# Reading mutations in a minibinder against holo-[acyl-carrier-protein] synthase

Our starting design is a 63-residue minibinder that lays its second and third helices against holo-[acyl-carrier-protein] synthase from Eggerthellaceae. Every structure here is modelled, and every effect on binding comes from computation rather than experiment.

Target sequence: MIKGIGVDLASISETKDAIDGDPVFERYAFTQRERSYARSRGKAEEHFAVMLALKEAVTKALAPAAGKDVFDTKDIEVLHTAAGAPFVADTPSFSAFLAAHGIESVHVSATHEGEYACGIAVAEGPADNL

Starting design: RDYTKEEIRKFYEENKDDLPPQAKEFIEDFLSTGAKSISSKRGKQYNLLIRRIIKTVRRRQAV

A model of the two together, with the target as the first chain:
């Protein structure tokens, strides 16, 4: 059963402004694995914008089940398959959060074009007993 | 939208108990700077994430 859907747009130019200079934004928003991935490739601002859009989309997809429960943006870790497809890492903290709120899995996809990155997320879980 | 430092301080004081730890620490870091707003040169490294934190909190409060 779909428990929630999220979509988000992230500005690539605003992301560039956030990652230029002192890496305050990067340290708070991204894990070392995410930063290494984005920085090892050309156009780091596009990769960070995609990851940010995905993290926000996941947050929105989880909100119907999670209510007012909160977690940090960094706790939603975006990794990539060998083929380059994004997925959310099944870290202990994220898996515990999903289990606490009746979510079995989160599926993500993203793209970018021009100024924006777009992320979508779908949260799935058991059907309601009615 | 641009937020002044005093607007961010008010948001922080009203919501700090509901913020996740790293989001709370990030806003505290901004408040410790000399920046006048999140659109200033010093503040713009905080702009994107602070705006998204505020948006998330307000969305949860609208439920």

On the binder's second helix, Phe26 rests against target Val24, Phe25 and Tyr28, while Gln22 and Ala23 hydrogen-bond through their backbones to target Asp72. The third helix brings Tyr46, Leu48 and Leu49 to the same largely hydrophobic region. Its Lys44, Arg51 and Arg52 form salt bridges with target Asp17, Glu14 and Asp8, respectively.

Each step mutates the binder and compares the result with the working design, the best one so far.

## D29E

Suppose D29E were present. Would the design become a poorer binder? No, it is predicted to be about as good as before, and the working design stays.

Asp29, on the second helix, only grazes target Val24 and Tyr28. Glutamate, one carbon longer, reaches a salt bridge with target Arg27 and a hydrogen bond with Tyr28. The cost of taking charged groups out of water may offset these gains.

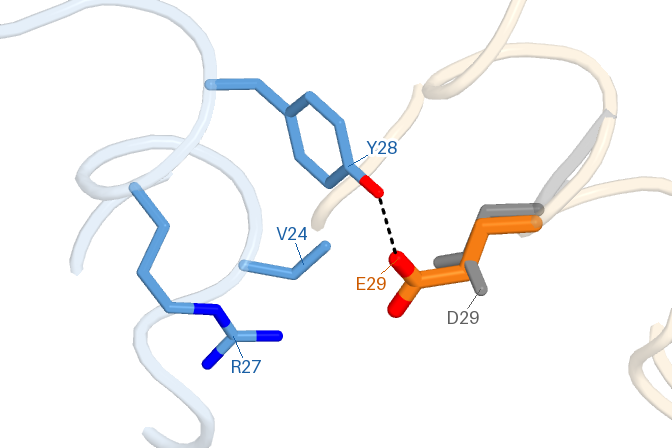
D29E beside target Val24, Arg27 and Tyr28, with the old side chain gray, the new one orange and target residues blue. Throughout, dashed lines are the polar contacts of just the one model drawn; the description keeps to bonds found in a majority of the models.

## Y46W+L49T

If Y46W+L49T went in, would the complex be more or less stable? Far less stable, by prediction, so we discard the pair.

Tyr46 lies against target Val24, and Leu49 against target Phe25. The variant cannot be placed reliably. A bulkier ring might crowd the patch, and small, polar threonine might cover it poorly, but we cannot separate the two effects.

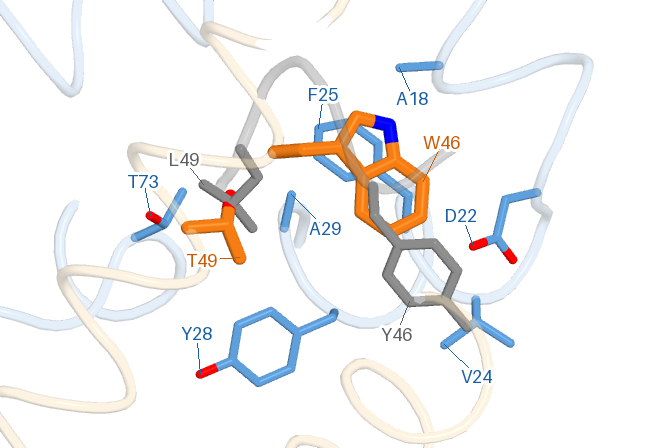
Y46W+L49T near target Val24, Phe25 and Tyr28.

## F26W+R60V

Can you tell me whether binding gets worse or better with F26W+R60V? Worse, the prediction says, and neither mutation is kept.

Phe26 fits against target Val24, Phe25 and Tyr28. Arg60, late in the third helix, touches target Val70 and hydrogen-bonds to the backbone of target Asp69. With no dependable model of the variant, we can only suspect that tryptophan is too large or that valine lacks the reach.

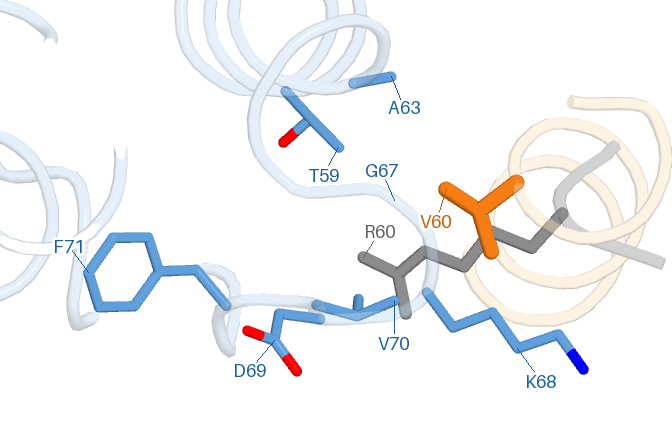
R60V by the target loop containing Asp69 and Val70.

## L19D+E25D

Relative to the working design, is L19D+E25D a tighter or a looser binder? It is computed to be looser, and we leave it behind.

Leu19, in a binder loop, has no consistent target contact, while Glu25 leans on target Tyr28. The variant's placement is uncertain. Aspartate favors helices less than glutamate does, and a charge at 19 might unsettle the binder's own fold.

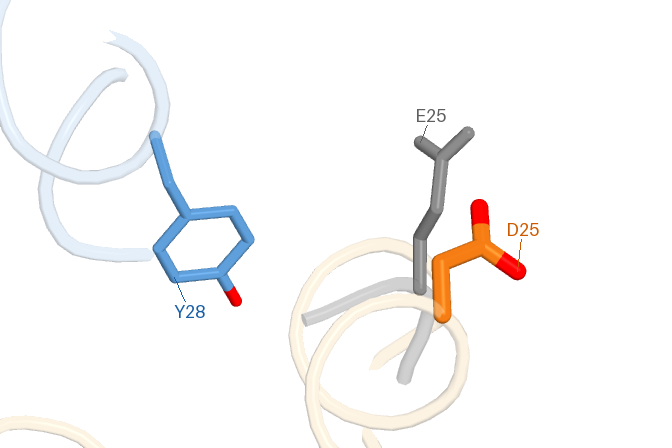
E25D next to target Tyr28.

## R52V+R59A

We need a binder at least as good as the working design. Does R52V+R59A clear that bar? No, it is predicted to fall far short and is dropped.

Arg52 pairs with target Asp8, hydrogen-bonds to the backbone of target Leu9 and touches target Leu52. Valine can make neither polar interaction. Arg59 sits near the like charge of target Lys60, so alanine could relieve repulsion, but any benefit is hidden in a variant with no trustworthy pose.

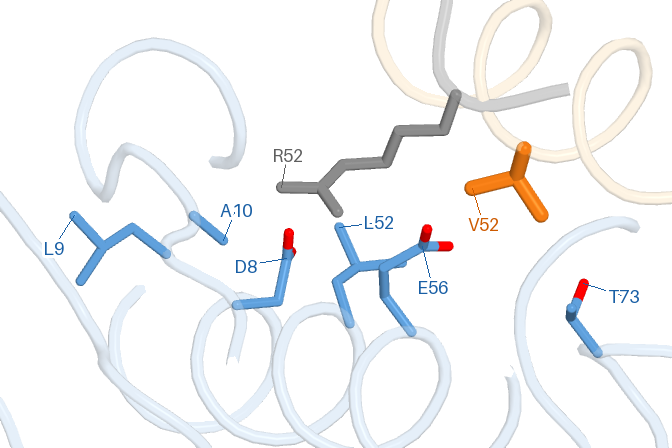
R52V facing target Asp8, Leu9, Leu52 and Glu56.

## D18W+E25G

Suppose we introduce D18W+E25G. Would binding suffer? No, it is predicted to improve, and this becomes the working design.

In the binder's loop, Asp18 scarcely reaches target Val70, whereas Trp18 lies against target Lys68. A broad ring can cover the hydrocarbon part of a lysine. Gly25 trades glutamate's packing on target Tyr28 for a backbone hydrogen bond to it. Either mutation, or both, could supply the gain.

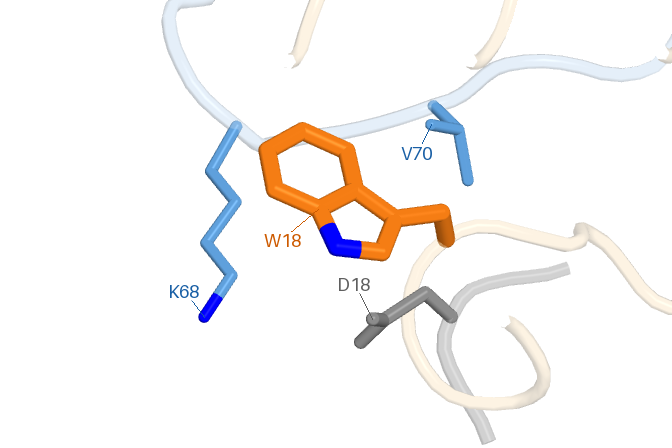
D18W near target Lys68 and Val70.

## Q45R+R52Q

With Q45R+R52Q, would the complex be more or less stable? Much less stable, according to the calculation, so we keep the working design.

Gln45, on the third helix, nestles against target Asp22 and Val24. Arg52 now bridges both Asp8 and Glu56 of the target. No convincing pose emerges for the variant. Removing the positive charge between those acids is a plausible cause, although arginine at 45 may also fit badly.

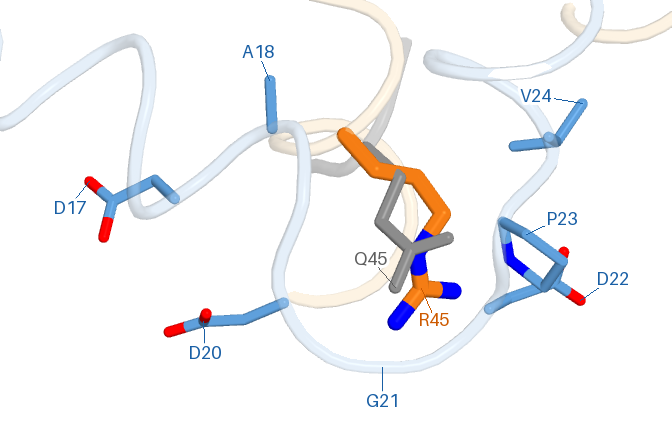
Q45R beside target Asp20, Asp22 and Val24.

## L19Y+Y46D

Does binding get worse or better with L19Y+Y46D? Much worse, most likely, and the pair is set aside.

Leu19 only brushes target Val70, while Tyr46 covers target Val24. The modelling gives no reliable arrangement for the variant. Aspartate should be a poor partner for a hydrophobic valine, though the larger ring at 19 may share the blame.

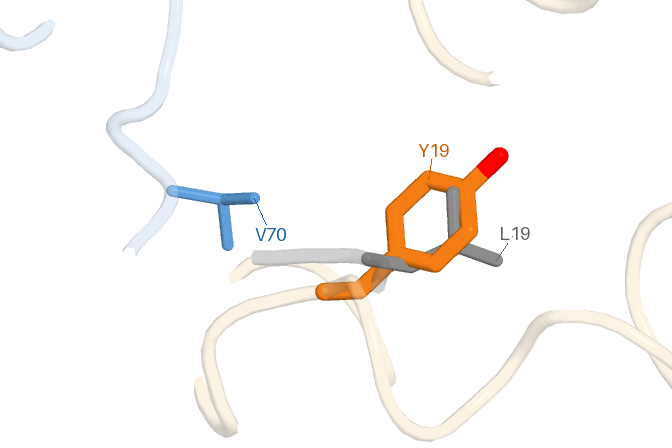
L19Y near target Val70, with the variant superimposed on the earlier design's pose.

## Q22V

Is Q22V tighter or looser than the working design? Looser, by prediction, so glutamine stays.

Near the start of the second helix, Val22 retains glutamine's packing and backbone hydrogen bond with target Asp72, and adds contact with target Tyr28. Binder Trp18 shifts from target Lys68 to Val70. The contacts do not clearly explain the loss, but a branched, nonpolar side chain may suit the neighboring acid poorly.

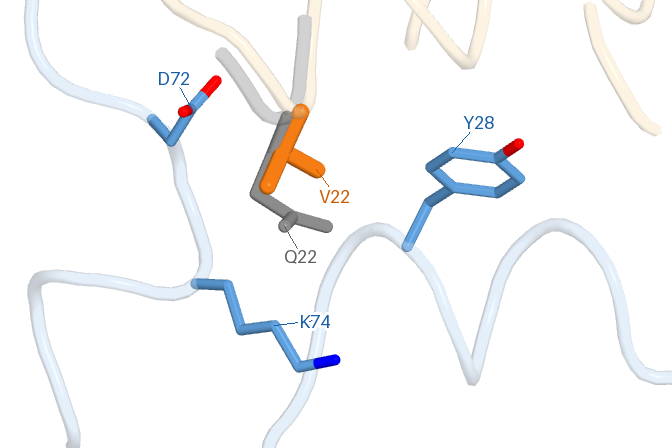
Q22V among target Tyr28, Asp72 and Lys74.

## F26W+Y46F

Does F26W+Y46F at least match the working design? No, its predicted binding falls far below, and we discard it.

Both original rings touch target Val24, and Phe26 also meets target Tyr28. One ring grows, the other loses its hydroxyl, and the variant has no dependable pose. Both variants containing Trp26 have lost ground, hinting at limited room, but neither tests it alone.

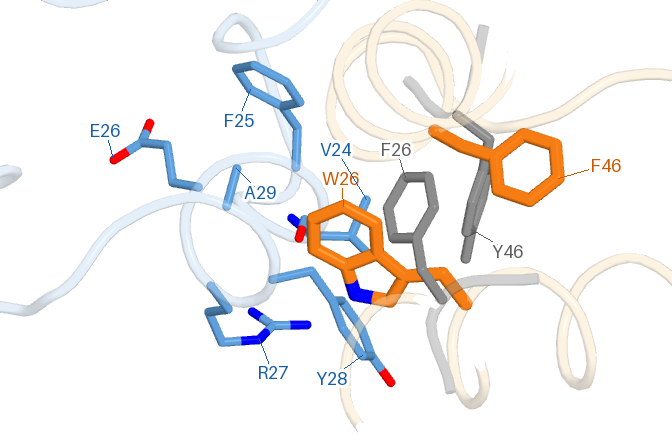
F26W+Y46F, overlaid on the earlier design's pose, near target Val24, Phe25 and Tyr28.

## A23H

Suppose A23H were present. Would this be a poorer binder? No, it is expected to do about as well, and the working design is unchanged.

His23 keeps alanine's backbone hydrogen bond to target Asp72, packs against that residue and adds hydrogen bonding to target Thr73. Binder Thr56 gains target Val70, but Trp18 loses target Lys68 and Leu48 loses target Phe25. The gains and losses may simply cancel.

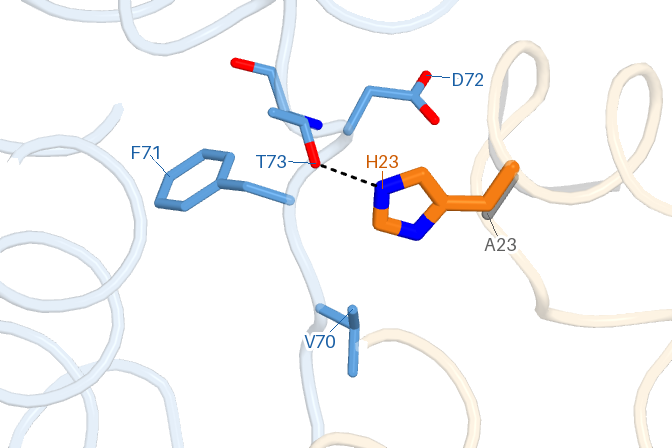
A23H alongside target Asp72 and Thr73.

## Q22N

If Q22N went in, would the complex be more or less stable? More stable, as modelled, so Asn22 joins the working design.

Asparagine preserves the packing and backbone hydrogen bond with target Asp72 and adds a side-chain hydrogen bond to it. The shorter amide seems to place its donor where glutamine does not, and valine has none to offer. Elsewhere, binder Asp29 gains contact with target Tyr28, while Pro20 loses target Phe71.

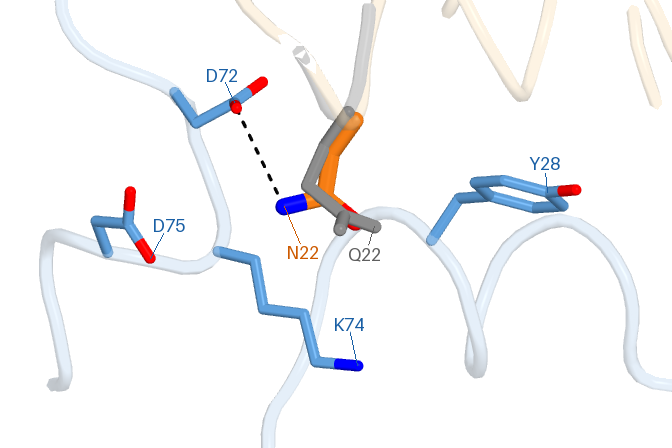
Q22N with target Tyr28, Asp72 and Lys74.

## R52Y

Can you tell me whether R52Y makes binding worse or better? Worse, most likely, so arginine remains.

Tyrosine keeps the hydrogen bond to the backbone of target Leu9 and the packing on target Leu52 and Glu56. With target Asp8, however, the salt bridge becomes a hydrogen bond from an uncharged side chain. Although a few contacts shift elsewhere, this single mutation suggests that the charge itself matters.

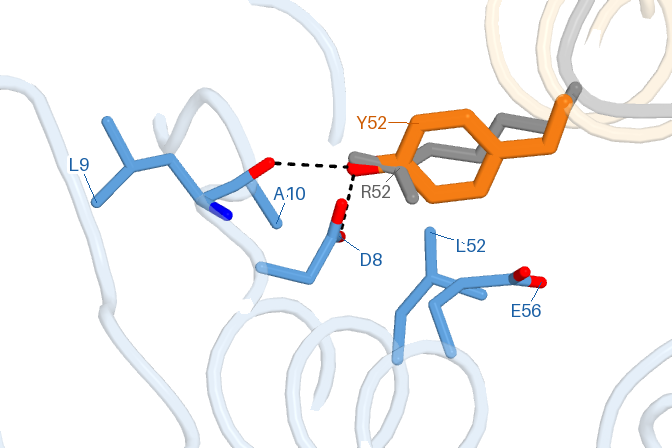
R52Y facing target Asp8, Leu9 and Glu56.

## P20F+Q45K

Compared with the working design, is P20F+Q45K tighter or looser? It is predicted to be looser and is not carried forward.

Phe20 touches target Val70 and Asp72, just as proline does. Lys45 gains a salt bridge with target Asp22 but gives up glutamine's hydrogen bonds to the backbone of target Asp20 and Asp22. Binder Phe26 also loses target Phe25. The lost bonds may outweigh the new charge pair, or the binder's loop may need proline's rigidity.

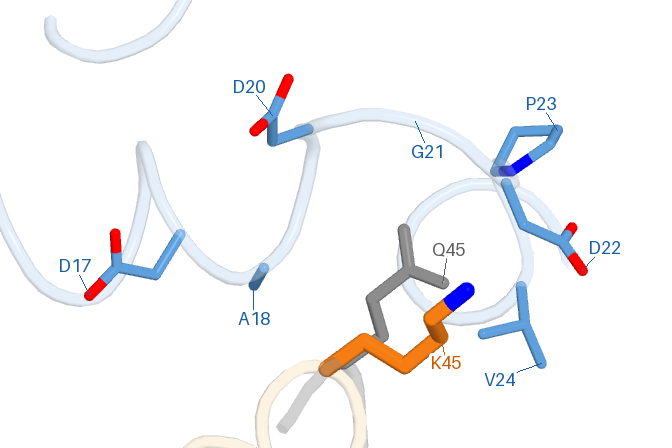
Q45K by target Asp20, Asp22 and Val24.

## Y46G+L48Y

We want at least the working design's binding. Does Y46G+L48Y deliver it? No, it is computed to fall far short, and we drop it.

Gly46 gives up tyrosine's contact with target Val24. Leu48 fits among target Glu14, Thr15, Ala18, Phe25 and Leu52, whereas Tyr48 hydrogen-bonds to Thr15 and loses Leu52. Binder Arg42 gains a salt bridge with target Asp22, but Phe26 loses target Phe25. Poorer hydrophobic packing is a likely cause, and glycine may also loosen the helix.

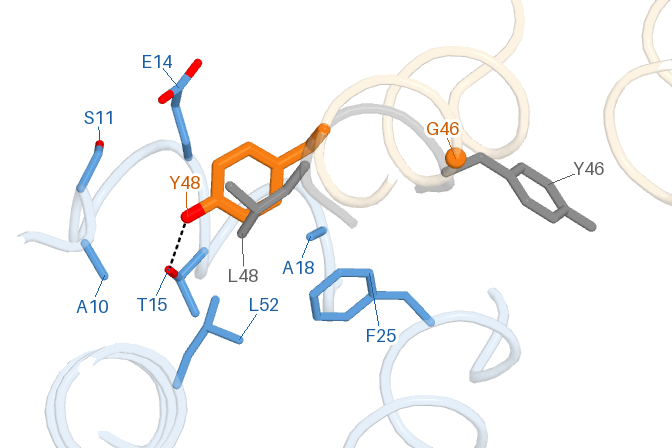
Y46G+L48Y near target Thr15, Ala18, Phe25 and Leu52.

## G25E+L48I

Suppose we make G25E+L48I. Would binding weaken? No, it is predicted to stay about level, so the working design stands.

Gly25 by now hardly touches target Tyr28, and glutamate restores packing there. Ile48 keeps target Glu14, Phe25 and Leu52 but loses Thr15 and Ala18. The mutations may offset each other, or both may matter little.

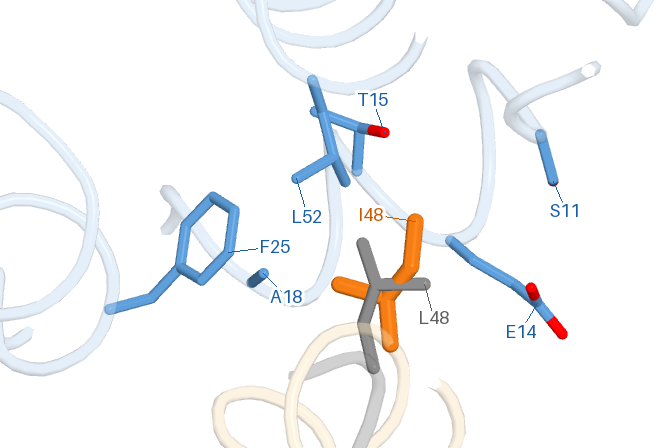
L48I among target Glu14, Thr15, Phe25 and Leu52.

## D29E+R52K

If D29E+R52K went in, would the complex be more or less stable? Far more stable, by prediction, and both mutations enter the working design.

Asp29 simply rests on target Tyr28. Glu29 also hydrogen-bonds to it, touches target Val24 and forms a salt bridge with target Arg27. Lys52 keeps arginine's salt bridge with target Asp8, its hydrogen bond to the Leu9 backbone and its packing on Glu56, while releasing target Leu52. Elsewhere, binder Asn22 gains target Tyr28 and Gln45 gains target Ala18, though Trp18, Ala23 and Leu48 lose contacts.

D29E alone made little difference in the starting design. Lysine may therefore be responsible, or glutamate may help only alongside the other mutations; these steps cannot tell us which.

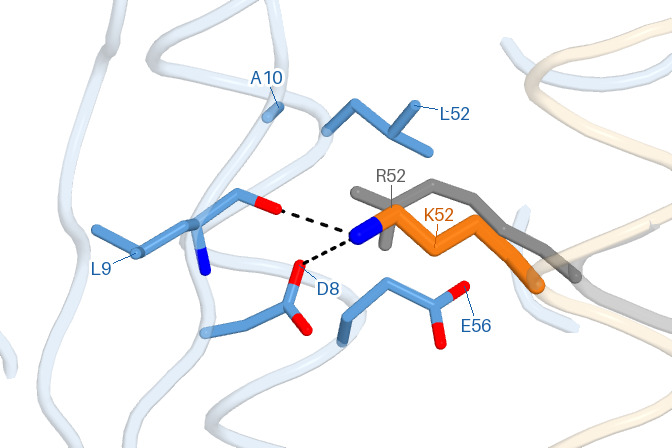
R52K opposite target Asp8, Leu9 and Glu56.

## The resulting design

The best design overall carries D18W+Q22N+E25G+D29E+R52K. It is predicted to bind far better than the starting design, and its interface is modelled with confidence.

Final sequence: RDYTKEEIRKFYEENKDWLPPNAKGFIEEFLSTGAKSISSKRGKQYNLLIRKIIKTVRRRQAV

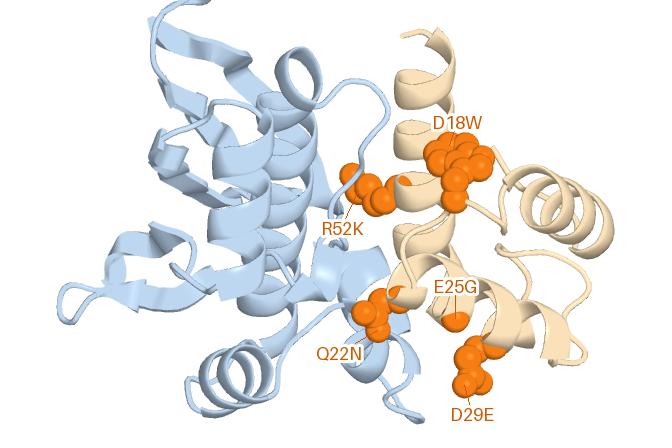
The whole final complex, with the target pale blue, the binder pale orange and side chains that differ from the start as orange spheres.

## What this target wants

The predictions favor a positive charge at binder position 52, facing target Asp8, with lysine in the best design. Every variant with a neutral residue there loses ground. They also favor a short amide at binder position 22, where asparagine hydrogen-bonds to target Asp72 and valine does worse.

Around target Val24, Phe25 and Tyr28, they favor keeping binder Phe26, Tyr46 and Leu49, with an aliphatic side chain at neighboring position 48. Binder Gln45 bonds to the backbone of the target's loop, and Glu29 meets target Arg27 and Tyr28. Binder Lys44 and Arg51 retain their salt bridges with target Asp17 and Glu14, although neither is tested. Trp18 and Gly25 help as a pair, yet neither holds a steady contact in the final model.

The predictions discourage neutralizing binder position 52 and, less certainly because these mutations come in pairs, enlarging Phe26, replacing Tyr46 or putting a positive charge at 45. They favor polar groups that reach a specific partner while leaving the hydrophobic packing largely intact.